The target is a response regulator receiver protein from Desulfovibrionales.

Target sequence: MLVVDDEQDFVETLVKRMERRGFKVTGVGSGQEALLLLGKEHFDVIILDVMMPGMDGIETLREIKLAWPKIQVILLSGHGGEEMGIRGMAYGAYAYLLKPVALKTIVETAYTAFEEAGVR

Starting antibody Fv (heavy chain H: and light chain L:, each numbered sequentially; target residues carry no prefix): VH: QVQLQQSGAELMKPGASVKISCKATGYPSKDAFMEWVKQRPGHGLEWIGEIHIAYGYVNYNEKFKGKATFTADTSSNTAYMQLSSLTSEDSAVYYCARSPFTPSLFALYWGQGTSVTVSS VL: DIKMTQSPSSMYASLGERVTITCKASQDIRLGLSWFQQKPGKSPKTLIYRADSYDDGVPSRFSGSGSGQDYSLTISSLEYEDMGIYYCLQLRRYQFTFGSGTKLEIK

Backbone model:
């Protein structure tokens, strides 16, 4: 599982909490870093912040689905809500979640997305 | 199998507007982009833009902003393209093309084409 | 805009010959490329998507390859029905751009 968010404290916290639940998790701080890493390693599920400097999360989502269409992407946003959700779903996001989001919700959404990423 | 049926040939005067339809049949998903493509003799293929059938989200090629306008009727799975202020340069065959789910599967299905002729 | 340089613009080949058509992008498109065939008087037909993935019903003699900026379409053994115009399309970045086409004729 890959976590992509420019807020380093959020990434570190989320990675640690997801690891305690048995996920193998990697965190990166930008969409560009995420795309570089995806060229080297396999991931089934990505948790992706929408609002990032430079390459935003919607642009990153589209790049991911273009190159790795089976990867399930869960979008997170603390701002701009419904409109960004519509764009994200149109580009094939698995889900769109508003921050602050309960860890339980992230875990449940990631688990379901993980099952669907593996579905043949 | 998804099939795309386009409206018939149009003979138009300069300065007029024309509206081309593209109806998807054969149990199509509404979660898809409809692409619009222009083909003039000797000029190859040119991407005009796209509309998401379910969400109405549009992307235009900058060259066609102000020329082309996309709409969709989700209930009938029909996309429309209106071309305004017609000139002889708008004389072409226009295709609709459909990608299910993600842009990485671009144009799996093509319509038969609609010939637009603008007389002087 | 990403410029697509397709070559050759036209070619003649014999039945059974191996044919290769290339597209070069002006920047890295990370497999965001499709190949289309257009026979005379017909609409385009998708052959290859995501650089090397096949559409259903495409003959096995067609293959796509490449990465980064450089992509190719290969016909391993040319058949008469393969005559037509071949286009590549980049769909990595808006606005999407086609190659100029390759006209394939049997000599």
């Amino acid at each position: 599982m890959l976590v992509v968010d420019d807020e380093q404290d959020f990434v570190e916290t989320l990675v640690k909490r997801m690891e305690r639940r048995g996920f193998k998790v990697t965190g990166v701080g930008s969409g560009q870093e995420a795309l570089l890493l995806l060229g080297k390693e396999h991931f089934d599920v990505i948790i992706l912040d929408v609002m990032m400097p430079g390459m935003d999360g919607i642009e990153t989502l589209r790049e991911i689905k273009l190159a790795w269409p089976k990867i399930q992407v869960i979008l997170l946003s603390g701002h701009g809500g419904e409109e960004m959700g519509i764009r994200g779903m149109a580009y094939g996001a698995y889900a769109y979640l508003l921050k602050p989001v309960a860890l339980k919700t992230i875990v449940e959404t990631a688990y379901t997305a993980f099952e669907e990423a593996g579905v043949r | 199998q998804v099939q795309l049926q386009q409206s018939g040939a149009e003979l138009m005067k300069p300065g007029a507007s024309v509206k081309i339809s593209c109806k998807a049949t054969g149990y199509p998903s509404k979660d898809a982009f409809m692409e619009w493509v222009k083909q003039r003799p000797g000029h190859g293929l040119e991407w005009i833009g796209e509309i998401h059938i379910a969400y109405g989200y549009v992307n235009y090629n900058e060259k066609f902003k102000g020329k082309a306008t996309f709409t969709a009727d989700t209930s009938s799975n029909t996309a429309y393209m209106q071309l305004s202020s017609l000139t002889s340069e708008d004389s072409a065959v226009y295709y609709c093309a459909r990608s299910p789910f993600t842009p990485s599967l671009f144009a799996l299905y093509w319509g038969q084409g609609t010939s637009v002729t603008v007389s002087s | 805009d990403i410029k697509m340089t397709q070559s050759p613009s036209s070619m003649y080949a014999s039945l059974g010959e191996r044919v290769t058509i290339t597209c070069k992008a002006s920047q890295d498109i990370r497999l965001g490329l499709s190949w289309f065939q257009q026979k005379p008087g017909k609409s385009p037909k998708t052959l290859i998507y995501r650089a090397d993935s096949y559409d259903d019903g495409v003959p096995s003699r067609f293959s796509g390859s490449g990465s980064g900026q450089d992509y190719s379409l290969t016909i391993s053994s040319l058949e008469y029905e393969d005559m037509g115009i071949y286009y590549c399309l980049q769909l990595r970045r808006y606005q999407f751009t086609f190659g100029s086409g390759t006209k394939l004729e049997i000599k």

All structures and binding changes described here come from computer prediction, and none has been measured.

The first round changes H:phenylalanine 33 to valine in CDR-H1 and L:phenylalanine 96 to alanine in CDR-L3. The starting antibody has no reliable placement on the target, so neither old residue has known contacts. The predicted effect is negative, and the start remains the parent sequence. The variant cannot be placed either, leaving no contacts to explain the result.

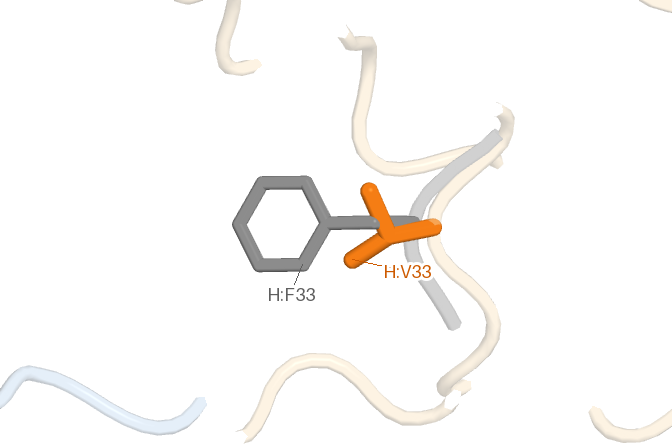
H:phenylalanine 33 to valine, with the old binder laid onto the new pose and no target residue near enough to draw; close-ups show old side chains in gray, new ones in orange and target residues in blue. These views use one predicted model apiece and draw its polar contacts as dashes; only those that persist from model to model count as bonds in the text.

Round 2 changes L:tyrosine 94 to phenylalanine in CDR-L3, again with no known contacts for the old residue. The swap is expected to enhance affinity and enters the parent sequence. A defined complex emerges, with L:Phe94 resting against Arg62 and Tyr91. Only a hydroxyl has been removed, which suggests that this site prefers a plain ring to one carrying a polar group that is costly to bury.

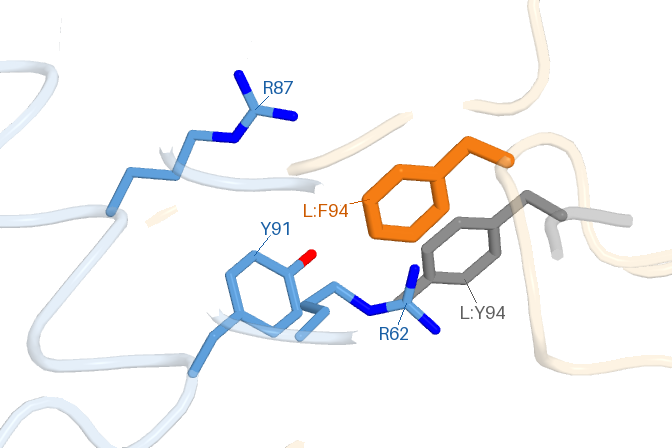
L:tyrosine 94 to phenylalanine, shown with Arg62, Arg87 and Tyr91.

Round 3 combines H:tyrosine 55 to arginine in CDR-H2 with L:arginine 92 to phenylalanine in CDR-L3. H:Tyr55 lies against Met89 and Ala90, while L:Arg92 forms a salt bridge with Glu63 and a backbone hydrogen bond to Arg62. The pair is expected to reduce affinity sharply and is dropped. The complex is no longer well defined. A charge beside a nonpolar patch and the loss of a partner for Glu63 could each contribute.

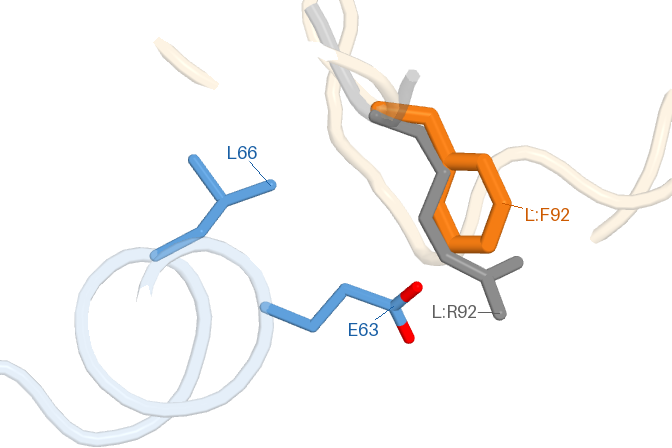
L:arginine 92 to phenylalanine near Glu63 and Leu66, with the variant laid onto the parent's pose.

In round 4, the swaps are L:arginine 92 to tyrosine and L:phenylalanine 96 to tyrosine. The arginine pairs with Glu63, and the phenylalanine leans on Arg62. Predicted affinity is essentially unchanged, so the parent sequence stays. L:Tyr92 keeps the backbone bond to Arg62 and both packs against and hydrogen bonds to Glu63, while L:Tyr96 adds a hydrogen bond to Arg62. These gains may offset the loss of the salt bridge to Glu63 and of another between H:Asp31 and Arg120.

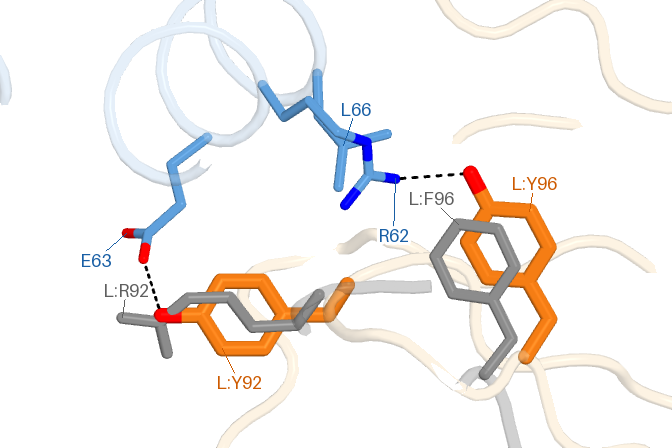
L:arginine 92 to tyrosine and L:phenylalanine 96 to tyrosine, with Arg62, Glu63 and Leu66.

Round 5 tries H:tyrosine 55 to aspartate with L:arginine 92 to asparagine, replacing the ring on Met89 and Ala90 and the charge beside Glu63. The predicted effect is strongly negative, and neither swap is kept. The variant has no dependable placement. Since round 4 suggests that the L:Arg92 salt bridge is replaceable, suspicion falls on a charge at H:55, although asparagine may also be too short to serve Glu63.

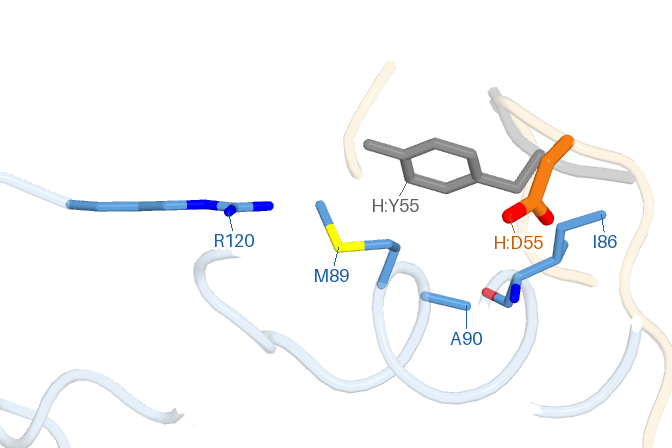
H:tyrosine 55 to aspartate near Ile86, Met89, Ala90 and Arg120, with the variant laid onto the parent's pose.

Round 6 changes L:glycine 32 to tryptophan in CDR-L1 and L:phenylalanine 96 to glutamine. The glycine only grazes Leu66, whereas the phenylalanine rests on Arg62. Together the swaps are expected to reduce affinity, and the parent sequence stands. The binding arrangement becomes uncertain. Tryptophan may crowd the space beside Leu66, or glutamine may be a poor substitute for a flat ring against arginine.

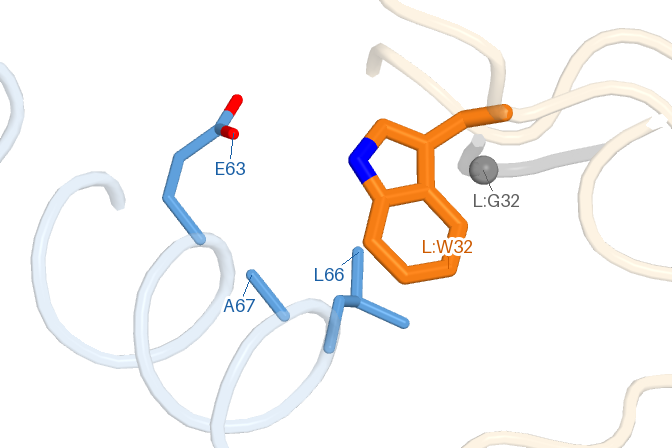
L:glycine 32 to tryptophan, with Glu63, Leu66 and Ala67.

Round 7 brings together L:arginine 50 to glycine in CDR-L2, and L:leucine 91 to isoleucine and L:arginine 93 to isoleucine in CDR-L3. L:Arg50 brushes Leu66 and Pro69, the backbone of L:Leu91 hydrogen bonds to Arg62, and L:Arg93 forms a salt bridge with Glu63. The predicted effect is negative, and all are discarded. No trustworthy complex results. Removing positive charge near an acidic patch is a plausible cause, as is strain from isoleucine's branching close to the loop backbone.

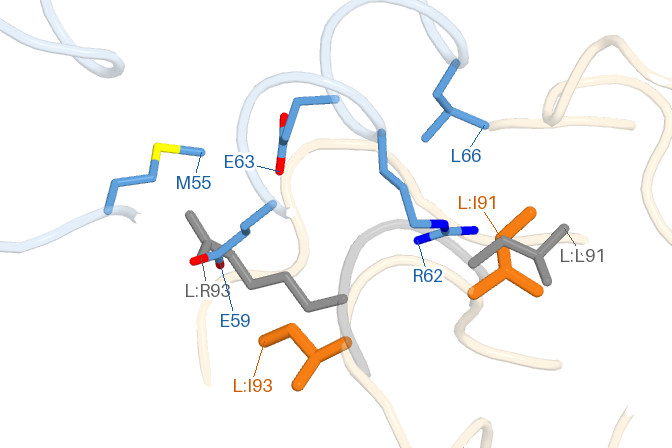
L:leucine 91 to isoleucine and L:arginine 93 to isoleucine, with Met55, Glu59, Arg62, Glu63 and Leu66.

Round 8 swaps H:aspartate 31 to threonine, H:tyrosine 57 to phenylalanine and H:serine 104 to aspartate, one in each heavy-chain CDR. H:Asp31 pairs with Arg120, and H:Ser104 lightly touches Leu66. H:Tyr57 hydrogen bonds to Arg87 and packs against Arg87, Ala90 and Tyr91. A large reduction in affinity is expected, so the parent sequence is retained. The variant's position is unresolved. It gives up the tyrosine hydroxyl and a salt bridge while putting a charge near leucine, and these possible costs cannot be separated.

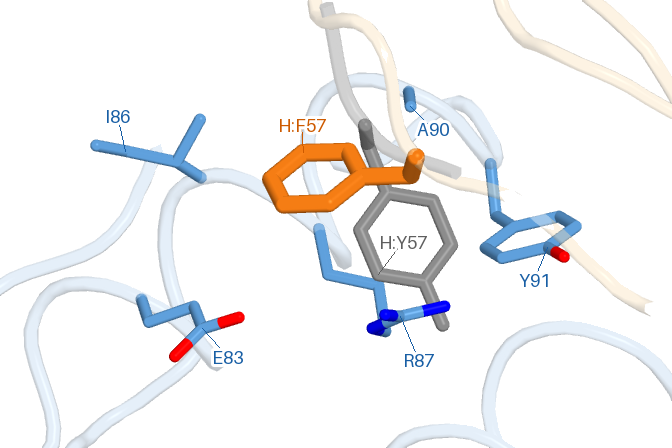
H:tyrosine 57 to phenylalanine, with Glu83, Ile86, Arg87, Ala90 and Tyr91.

Round 9 joins H:serine 104 to proline with L:arginine 92 to tyrosine and L:phenylalanine 96 to tyrosine. The old residues respectively graze Leu66, pair with Glu63 and lean on Arg62. The combination is expected to enhance affinity and becomes the parent sequence. H:Pro104 meets Pro69, L:Arg50 settles against Leu66, L:Tyr92 packs against Glu63, and L:Tyr96 hydrogen bonds to Arg62. Because the tyrosines alone were neutral in round 4, the proline appears to make the difference in this setting. It may stiffen CDR-H3 as well as supply nonpolar surface.

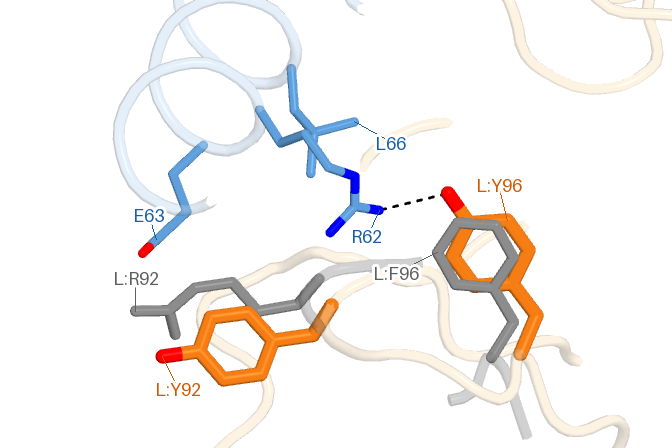
L:arginine 92 to tyrosine and L:phenylalanine 96 to tyrosine, beside Arg62, Glu63 and Leu66.

Round 10 changes H:threonine 102 to asparagine, at a CDR-H3 position with no consistent target contact. The predicted effect is negative, and the threonine stays. H:Asn102 makes only glancing contact with Gly118 and Val119, which does not explain the decline. The threonine may help shape the loop.

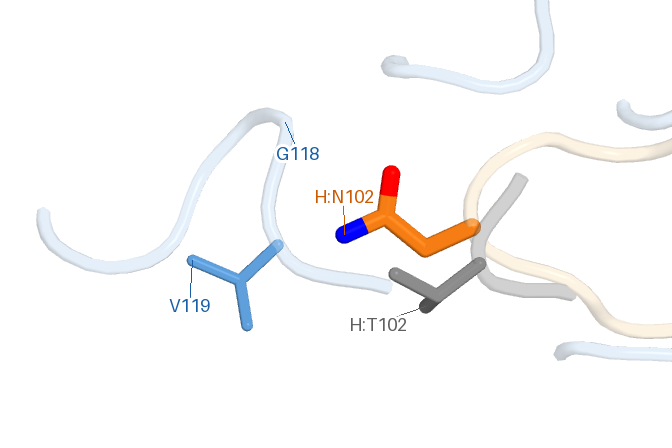
H:threonine 102 to asparagine, with Gly118 and Val119.

Round 11 combines H:aspartate 31 to isoleucine, L:phenylalanine 94 to isoleucine and L:tyrosine 96 to phenylalanine. H:Asp31 now has no stable partner, but L:Phe94 lies against Arg62 and Tyr91, and L:Tyr96 packs against and hydrogen bonds to Arg62. These swaps are expected to reduce affinity greatly and are not carried forward. The antibody can no longer be placed reliably. Phenylalanine at L:96 supported a defined complex earlier, so the lost ring at L:94 is a likelier cause, though the H:31 swap may contribute.

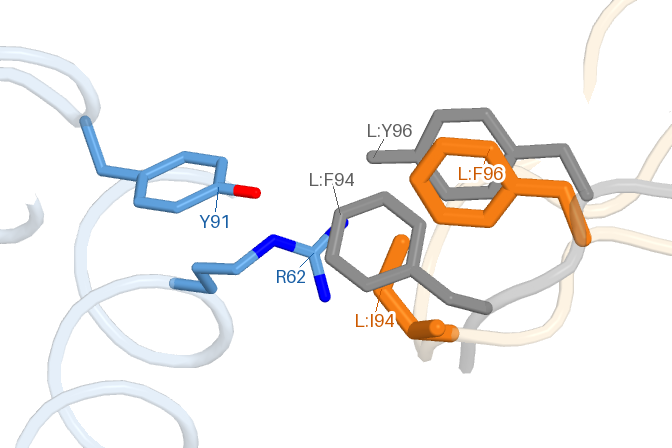
L:phenylalanine 94 to isoleucine and L:tyrosine 96 to phenylalanine, with Arg62 and Tyr91.

In round 12, the swaps are H:histidine 52 to phenylalanine in CDR-H2 and H:phenylalanine 101 to leucine in CDR-H3. The histidine sits on Ala90, and the phenylalanine on Tyr91 and Gly92. The predicted effect is strongly negative, leaving the parent sequence in place. No clear binding arrangement survives. Both swaps change the shapes presented to the same short stretch of target, and either could spoil the fit.

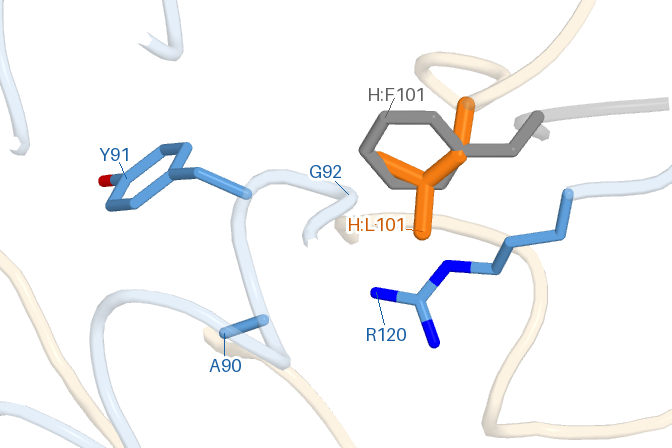
H:phenylalanine 101 to leucine near Ala90, Tyr91, Gly92 and Arg120, with the variant laid onto the parent's pose.

Round 13 changes only H:histidine 52 to serine, again replacing the ring on Ala90. Affinity is expected to fall substantially, and the histidine is kept. H:Ser52 scarcely reaches Ala90, the antibody shifts, and the contacts of H:Pro104 with Pro69 and of L:Arg50 with Leu66 disappear. Histidine thus seems to help seat the whole interface. Its particular size or polarity may matter, since the phenylalanine variant also fared poorly, albeit with a second swap.

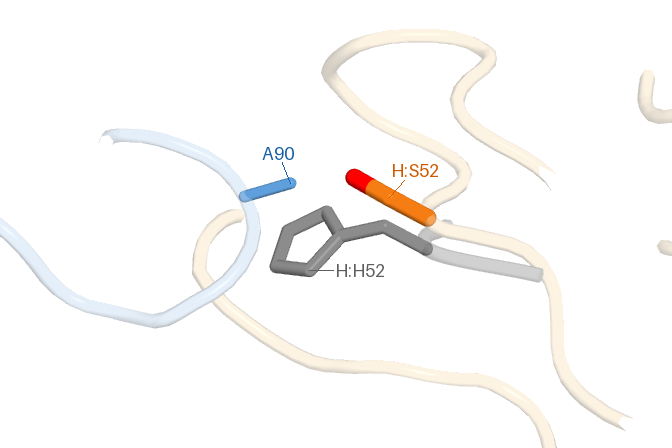
H:histidine 52 to serine, with Ala90.

Round 14 pairs H:aspartate 31 to leucine with H:proline 104 to serine. The aspartate has no lasting target contact, while the proline rests on Pro69. The predicted effect is strongly negative, and both swaps are set aside. The complex becomes poorly defined. This fits a useful role for the proline, but earlier designs held their position with serine there, so losing H:Asp31 may matter too.

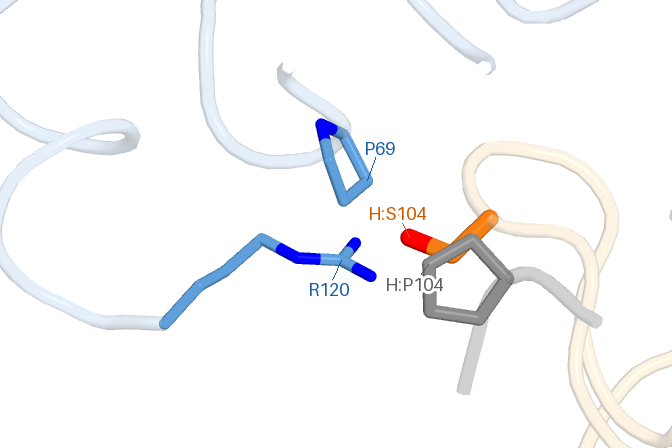
H:proline 104 to serine, with Pro69 and Arg120.

Round 15 changes H:aspartate 31 to tyrosine, H:phenylalanine 33 to isoleucine and H:tyrosine 55 to phenylalanine. H:Asp31 lacks a regular partner, H:Phe33 covers Ala90 and Tyr91, and H:Tyr55 covers Met89 and Ala90. The set is expected to reduce affinity markedly, so the parent sequence is unchanged. The variant finds no convincing placement. As in round 1, a branched side chain replaces the H:33 ring and may cover less surface, but neither round isolates that swap.

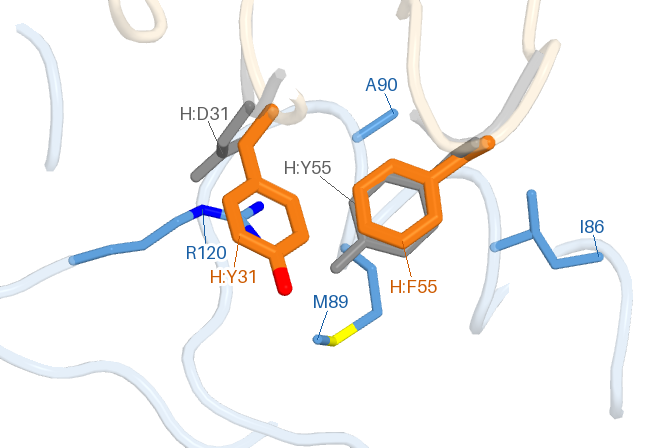
H:tyrosine 55 to phenylalanine and H:aspartate 31 to tyrosine near Ile86, Met89, Ala90 and Arg120, with the variant laid onto the parent's pose.

Round 16 combines H:glycine 56 to leucine in CDR-H2 with H:phenylalanine 101 to tyrosine. The glycine makes no consistent contact, and the phenylalanine lies against Tyr91 and Gly92. The predicted effect is positive, and both swaps join the parent sequence. Neither new residue touches the target steadily. Instead, L:Phe94 gains contact with Ile58 and Glu59, and L:Arg93 makes a backbone hydrogen bond to Arg62 as L:Tyr92 loses its own. The benefit appears indirect, perhaps a reseating of CDR-L3, and cannot be assigned to either swap.

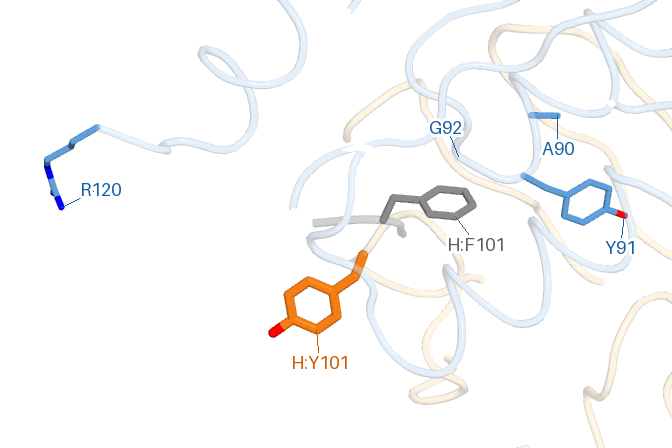
H:phenylalanine 101 to tyrosine, with Ala90, Tyr91, Gly92 and Arg120.

The round 16 design is the best overall, carrying H:Leu56, H:Tyr101, H:Pro104, L:Tyr92, L:Phe94 and L:Tyr96. It is expected to bind far better than the start, although its modelled interface is only moderately certain.

Final sequence: VH: QVQLQQSGAELMKPGASVKISCKATGYPSKDAFMEWVKQRPGHGLEWIGEIHIAYLYVNYNEKFKGKATFTADTSSNTAYMQLSSLTSEDSAVYYCARSPYTPPLFALYWGQGTSVTVSS VL: DIKMTQSPSSMYASLGERVTITCKASQDIRLGLSWFQQKPGKSPKTLIYRADSYDDGVPSRFSGSGSGQDYSLTISSLEYEDMGIYYCLQLYRFQYTFGSGTKLEIK

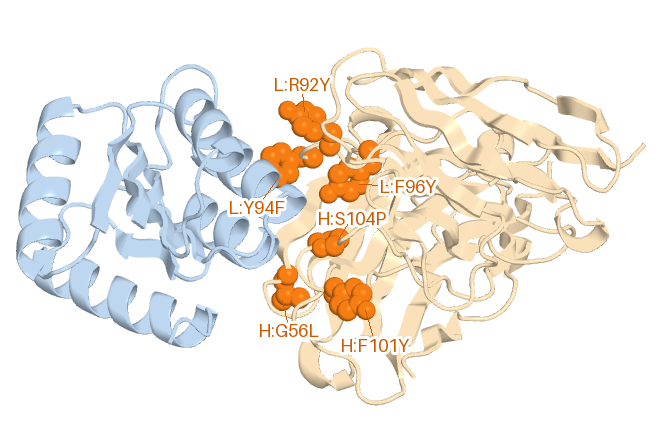
The whole final complex, with the target in pale blue, the binder in pale orange and side chains that differ from the start as orange spheres.

The predictions favor a binder that spans two helical patches. On the one from Ile58 to Leu66, Arg62 takes hydrogen bonds from L:Tyr96 and the CDR-L3 backbone, and the plain ring of L:Phe94 lies against it while reaching across to Arg87 and Tyr91. The acidic residues suit positive charges and hydrogen bond donors: L:Arg93 pairs with Glu59 and Glu63, and L:Arg30 and L:Tyr92 also engage Glu63. Further along, H:Pro103 packs against Lys65 and L:Arg50 bonds to the Leu66 backbone.

On the patch from Arg87 to Tyr91, the predictions favor rings around Ala90, supplied by H:Phe33, H:His52, H:Tyr55 and H:Tyr57. Polar groups complete the fit, with H:Tyr57 bonding to Arg87, and H:Glu50 and H:Asn59 to Tyr91. In CDR-H3, proline at H:104 and threonine at H:102 are preferred, possibly for loop shape.

The clearest things to avoid are serine at H:52, tyrosine at L:94 and asparagine at H:102, each compared as a single swap. Combined swaps also argue, less firmly, against charge at H:55, bulk at L:32, loss of the rings at H:33, L:94 or L:96, and replacement of H:Asp31 or L:Arg93.